The target was an HPt domain-containing protein from Planctomycetota: MRLLNFEMMTNLQNTEPLTNDNNLNLYATLSIFVTKAPRLMDCIQETIKSENITELEEYAAKLIIFSDNAQLEGFTQRVKNLIIAARENNFHIAEKEVESLRESFEKMTKMVCSAI

The starting binder was a nanobody, numbered here sequentially along its chain rather than by an antibody scheme: DVQLVESGGGLVQPGGSLRLSCAASGRTFSTSAMGWFRQAPGKAREFVVAINRDGTILDAVSLEGRFTISRDNAKNTVYLQINSLRPEDTAVYYCASSPRGSGMWVVLEDRYAYWGQGTLVTVSS

Folding the sequences together gives this model.
């Protein structure tokens, strides 16, 4: 049986030992990211509307710390691309990037919640 | 840095089979998780199958085992074998790489830093 989430969810729910440090660390860091990212994305979106590059970079740097700790390499790269767009005064592109990040975040949390 | 190039897409009849290839460059291929995703017209991109560095495979249950991933480290290439093709399998298929990817979380798009440009598979009667 090749249920994508079934075997992993069963291991996490019923038998997966908490002593597996790699799984425990990734679950913990992903949980922190899920908790912190929504406000940071809201703040970034406000800095895009006000075209405040200095504050944008500060919030984005915090977001990167959390996504990097969760080993979300793709998400981290997209936040870096958002910073680049803002530095080049392409705030329309930056707005599209933060909207895309928010959509990806919601898709990811739906999958993570299902696995719990 | 990793560059990924997909190939093997094309027009196929329902019930047919197709083998997609993803040639990878870079020094971390053998230690990376590799995944296949697809995006049908008008739909969100979705997970198909992945192989971790230790050879463990995760696949989407909804695809009923019709999609098989394999890895050839000597050629720095991953393959996607698609069997019993259906019209709903029509999509752009993407290869992705996660140098630190492991465990069940390789199903998350946001784990993958590197992506190919995609190859189109069209299944039509």
């Amino acid at each position: 049986m090749r249920l994508l989430n079934f075997e992993m969810m069963t291991n996490l729910q019923n038998t997966e030992p908490l002593t597996n440090d790699n799984n425990l660390n990734l679950y913990a860091t992903l949980s922190i990211f899920v908790t912190k990212a929504p406000r940071l994305m809201d703040c970034i979106q406000e800095t895009i509307k006000s075209e405040n590059i200095t504050e944008l970079e500060e919030y984005a740097a915090k977001l990167i710390i959390f996504s990097d700790n969760a080993q979300l390499e793709g998400f981290t790269q997209r936040v870096k691309n958002l910073i680049i767009a803002a530095r080049e005064n392409n705030f329309h592109i930056a707005e599209k990037e933060v909207e895309s990040l928010r959509e990806s975040f919601e898709k990811m949390t739906k999958m993570v919640c299902s696995a719990i | 840095d990793v560059q990924l190039v997909e190939s093997g897409g094309g027009l196929v009849q329902p019930g047919g089979s197709l083998r997609l290839s993803c040639a990878a460059s870079g020094r971390t291929f053998s230690t990376s998780a590799m995944g296949w995703f697809r995006q049908a017209p008008g739909k969100a991109r979705e997970f198909v199958v992945a192989i971790n560095r230790d050879g463990t495979i995760l696949d989407a249950v909804s695809l009923e085992g019709r999609f098989t991933i394999s890895r050839d480290n000597a050629k720095n290439t991953v393959y996607l074998q698609i069997n019993s093709l259906r019209p709903e399998d029509t999509a752009v298929y993407y290869c992705a790489s996660s140098p630190r990817g492991s465990g069940m979380w390789v199903v998350l798009e946001d784990r993958y830093a590197y992506w190919g440009q995609g190859t189109l598979v069209t299944v039509s009667s």

The site was largely helical. It offered the hydrophobic side chains of L26, Y27, L30, M108 and M111, a stretch running from Q71 to F75, and charges at E73, R78 and K107. The nanobody approached it mainly through CDR3. All the structures and outcomes we will discuss were computed, and none was measured. Each variant was built on the best design so far, the incumbent, and compared with it.

## Variant 1

D110G + R111Y, both in CDR3, ranked worse than the starting design. Binder D110 had formed a salt bridge with target R78 and hydrogen bonds from its backbone to that of E73, G74 and F75. Binder R111 had hydrogen-bonded to the backbone of target Q71. Glycine may have loosened this anchor, but the variant could not be placed reliably, so its contacts were unknown.

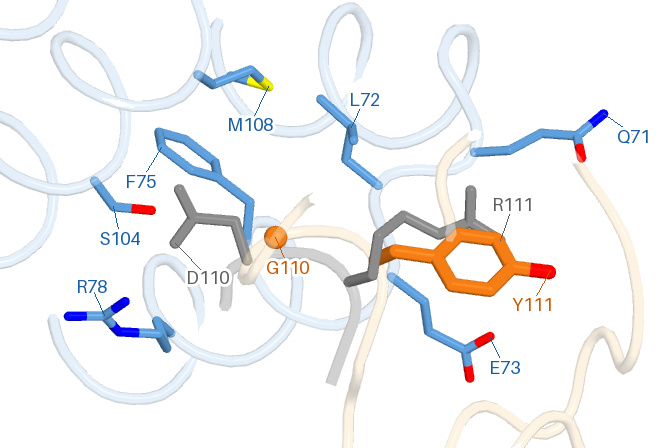
D110G + R111Y near target Q71, F75 and R78, with old side chains gray, new ones orange and target residues blue. These views use one predicted model apiece and draw its polar contacts as dashes; the text counts only contacts that most of the models share.

## Variant 2

With S98R + R111P, again in CDR3, predicted affinity decreased. Binder S98 had hydrogen-bonded to target E73, and R111 had lain against target Q71 and L72. No dependable pose emerged. Proline may have strained the loop, though arginine's bulk could equally have been responsible.

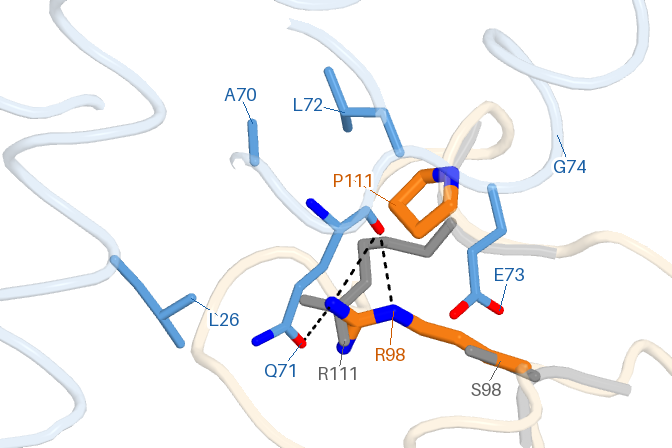
S98R + R111P near target Q71, L72 and E73.

## Variant 3

D110G + Y112R was predicted to be severely damaging, and the starting design remained the incumbent. In CDR3, Y112 had only grazed target G74, whereas D110 had been closely engaged. Both variants carrying G110 had now lacked a credible pose, which cast suspicion on glycine without isolating it.

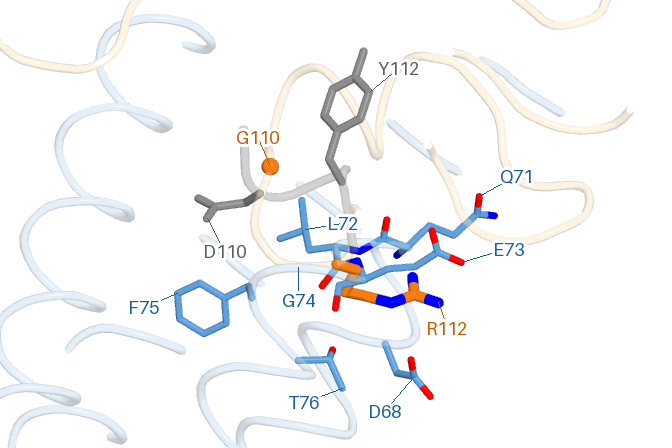
D110G + Y112R, laid onto the earlier design's pose, near target E73, G74 and F75.

## Variant 4

S102G + D110F increased predicted affinity and became the incumbent. CDR3 position 102 made no consistent contact before or after. Binder F110 gave up aspartate's salt bridge to target R78 and hydrogen bond to S104, but kept the backbone bonds and extended its contacts beyond L72 and F75 to L101, F105 and M108. The pose shifted, bringing binder M104 and W105 against target F6. Covering hydrophobic surface plausibly helped, although glycine may have contributed too.

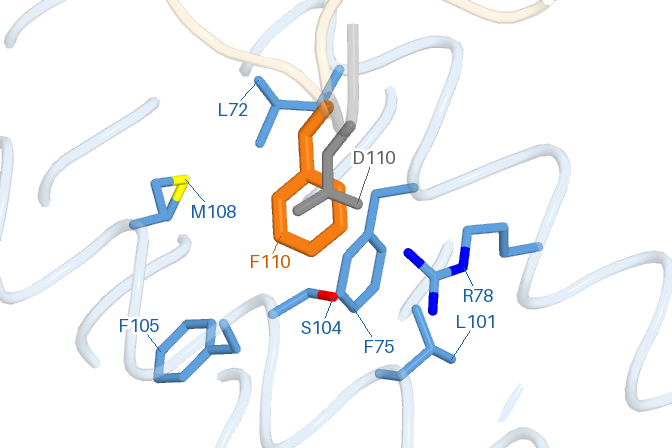
D110F among target L72, F75, L101, F105 and M108.

## Variant 5

S98T + F110S was predicted to be tolerated, ranking about level, and was not kept. Binder T98 preserved the hydrogen bond to target E73. S110 lost the ring's hydrophobic contacts but retained backbone bonds with target G74 and F75. New contacts, including a salt bridge from binder R100 to target D68, may have compensated. So a ring at 110 was apparently not indispensable.

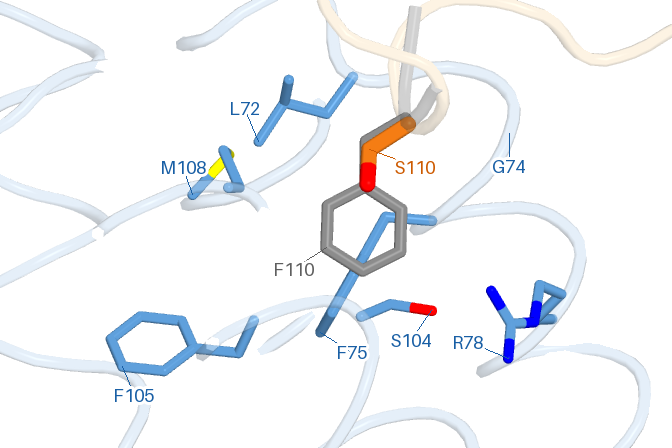
F110S beside target G74, F75 and M108.

## Variant 6

L58Y + F110Y ranked far worse. Binder L58, in CDR2, had rested on target T10 and L12, and F110 had sat among mostly nonpolar residues. Either tyrosine might have crowded its surroundings, but without a trustworthy pose the cause stayed open.

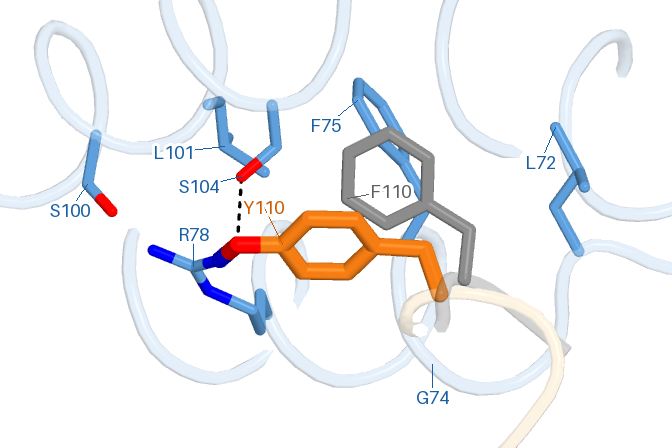
F110Y near target L72, F75 and L101.

## Variant 7

S98N + V107Y, in CDR3, left predicted affinity essentially unchanged, and the incumbent stayed. Binder N98 only brushed target E73, where serine had made a hydrogen bond. As the pose shifted, binder position 107 traded target T10 for M111, while binder M104 reached target L26 and, along with W105, left F6. Gains and losses seemed to cancel.

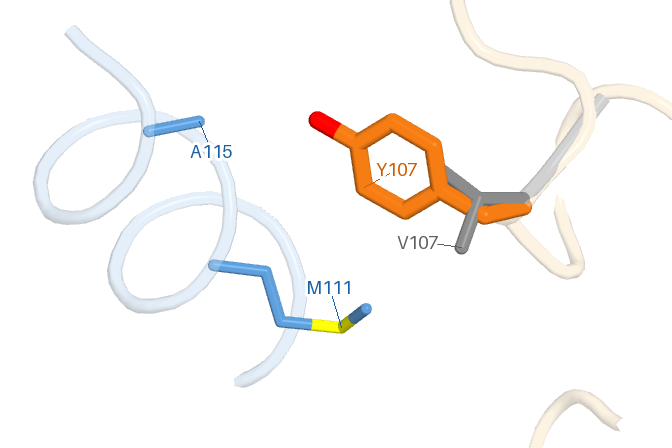
V107Y near target M111 and A115, with the old binder laid onto the new pose.

## Variant 8

For S98K + E109K, predicted affinity decreased sharply, and no reliable complex was found. These CDR3 substitutions removed the serine that bonded to target E73 and the glutamate that paired with target K107. Lysine facing lysine would be expected to repel, though K98 could have shared the blame.

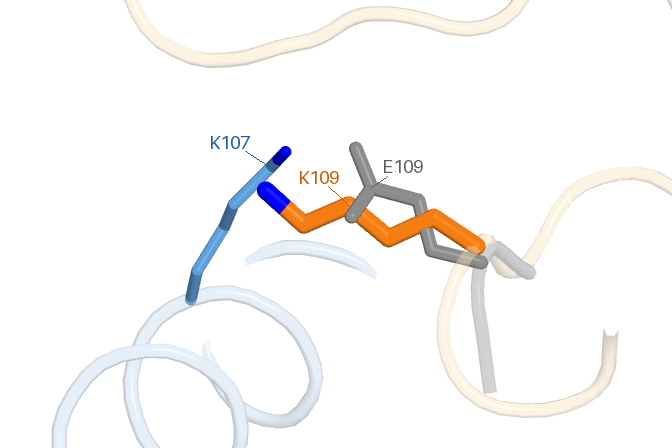
E109K, laid onto the earlier design's pose, near target K107.

## Variant 9

I57V + F110I ranked about the same as the incumbent and did not replace it. In CDR2, V57 kept isoleucine's backbone bond and contact with target Q13. Binder I110 reached less of the target than phenylalanine, but still touched L72, F75 and M108 and bonded to the G74 and F75 backbone. The salt bridge from binder R100 to target D68 reappeared, perhaps offsetting the smaller side chain.

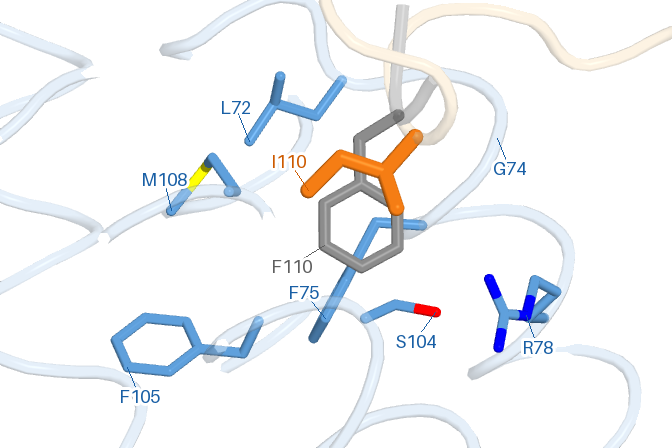
I57V's partner substitution, F110I, beside target L72, F75 and M108.

## Variant 10

M104F + W105I was predicted to be advantageous and was carried forward. Here in CDR3, binder M104 had touched target F6, E7 and Y27, and W105 had covered F6, L26, Y27 and L30. Now F104 spanned target F6, L18, N23, L26 and Y27, while I105 met Q71. The aromatic role had effectively moved one position along the loop, where a ring may have fitted this largely hydrophobic patch better. Neither substitution was tested alone.

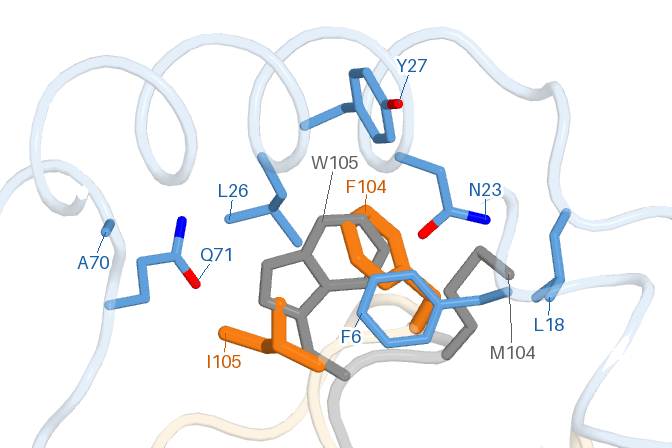
M104F + W105I near target F6, L26, Y27 and Q71.

## Variant 11

F110L + R111W lowered predicted affinity. Binder L110 kept its backbone bonds but no longer touched target L72, L101 or F105. W111 stayed against target Q71, exchanging arginine's hydrogen bond there for a backbone bond with G74. Binder I57 also let go of target Q13. Since even serine had been tolerated at 110, reduced hydrophobic contact was not a sufficient explanation.

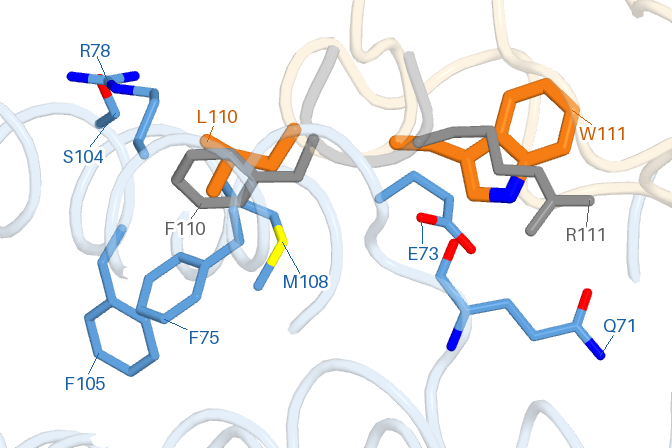
F110L + R111W near target Q71, F75 and M108.

## Variant 12

L108F + R111Y ranked better and took over as the incumbent. In CDR3, F108 kept leucine's contacts with target L30, M108 and M111, and exchanged F6 for V112. The broader ring probably suited that nonpolar surface. Binder Y111 lay against target Q71 without arginine's hydrogen bond, while binder G102 gained a backbone bond to Q71 and binder F104 reached target M9. The gain belonged to the pair, but it showed that Y111, also present in variant 1, could be accommodated.

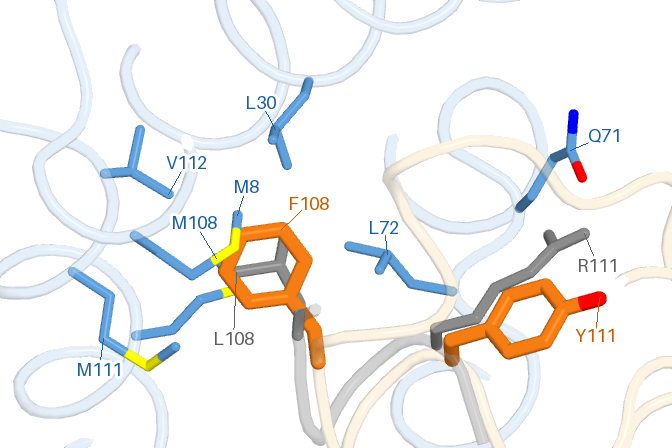
L108F + R111Y near target L30, Q71, M108, M111 and V112.

## Variant 13

D54E + G103L caused a large decrease in predicted affinity. In CDR2, D54 had made no regular contact, but the longer E54 came close to the like charge of target E16. In CDR3, G103 had skimmed target N22, N23 and L26, yet leucine found no lasting partner, and binder F104 and I105 both lost target L30. Repulsion, a disturbed loop or both may have been at work.

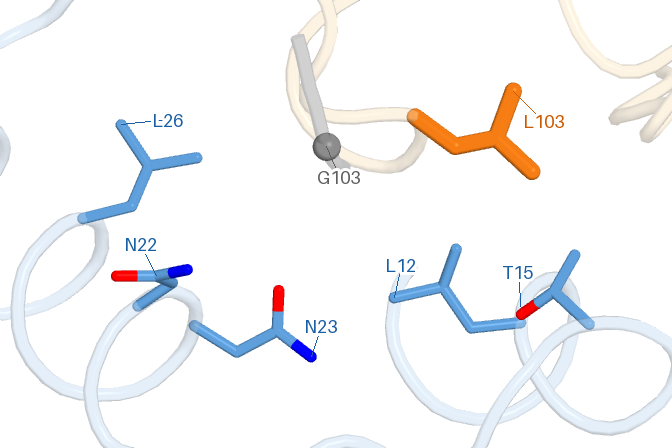
G103L near target N22, N23 and L26.

## Variant 14

G102D + F108P was predicted to be highly damaging. Binder G102 had used its backbone to bond with target N22 and Q71, and F108 had covered the patch around target M108. The nanobody now adopted a different pose, with D102 paired to target K80 and P108 against target E57, E58 and A61. Losing both a flexible glycine and a hydrophobic ring probably undermined the original fit.

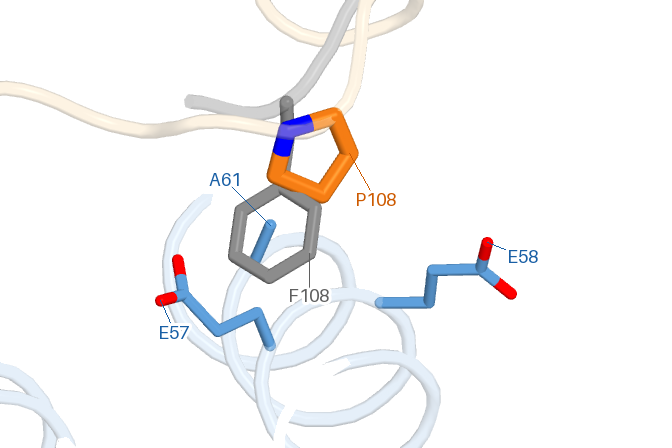
F108P near target E57, E58 and A61, with the old binder laid onto the new pose.

## Variant 15

F108S + F110K ranked far worse and yielded no convincing pose. Both CDR3 rings, which had covered target residues including L30, F75 and M108, gave way to polar side chains. That likely left too little hydrophobic contact, and lysine may also have been unwelcome near target R78.

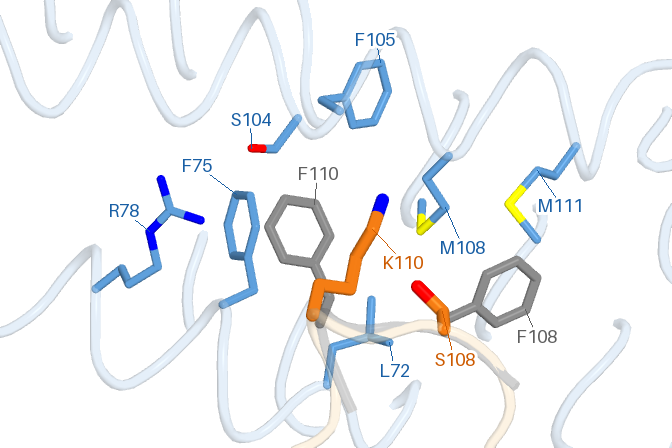
F108S + F110K, laid onto the earlier design's pose, near target F75, R78, M108 and M111.

## What the predictions favored

The best design overall was variant 12, carrying S102G + M104F + W105I + L108F + D110F + R111Y. It ranked far better than the start, with a confidently predicted interface.

Its sequence was: DVQLVESGGGLVQPGGSLRLSCAASGRTFSTSAMGWFRQAPGKAREFVVAINRDGTILDAVSLEGRFTISRDNAKNTVYLQINSLRPEDTAVYYCASSPRGGGFIVVFEFYYAYWGQGTLVTVSS

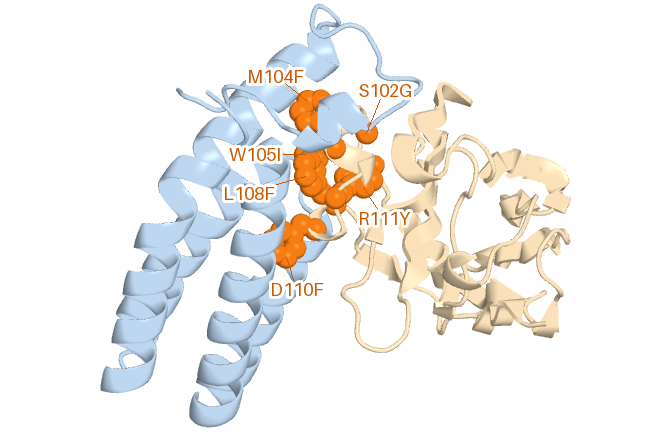
The whole final complex, with the target pale blue, the binder pale orange and side chains that differ from the start as orange spheres.

For this target, the predictions favored a hydrophobic CDR3 with polar anchors. Binder F104 covered target F6, M9, L26 and Y27, I105 lay against L26, L30 and L72, and F108 covered L30, M108, M111 and V112. At binder position 110, phenylalanine served well, but isoleucine and serine were tolerated alongside other changes, and the recurring feature was backbone bonding to target G74 and F75.

Around that core, the favored design had a small polar residue at 98, glycines at 101 to 103 and tyrosine at 111 against target Q71. Binder R100 paired with target D68 and E73, and binder E109 with target K107.

The changes to avoid were seen only in pairs, so each remains a suspicion: long basic side chains at binder 98, charge reversal at 109, glycine, tyrosine or lysine at 110, replacing the glycines at 102 or 103, proline at 108 or 111, and serine at 108.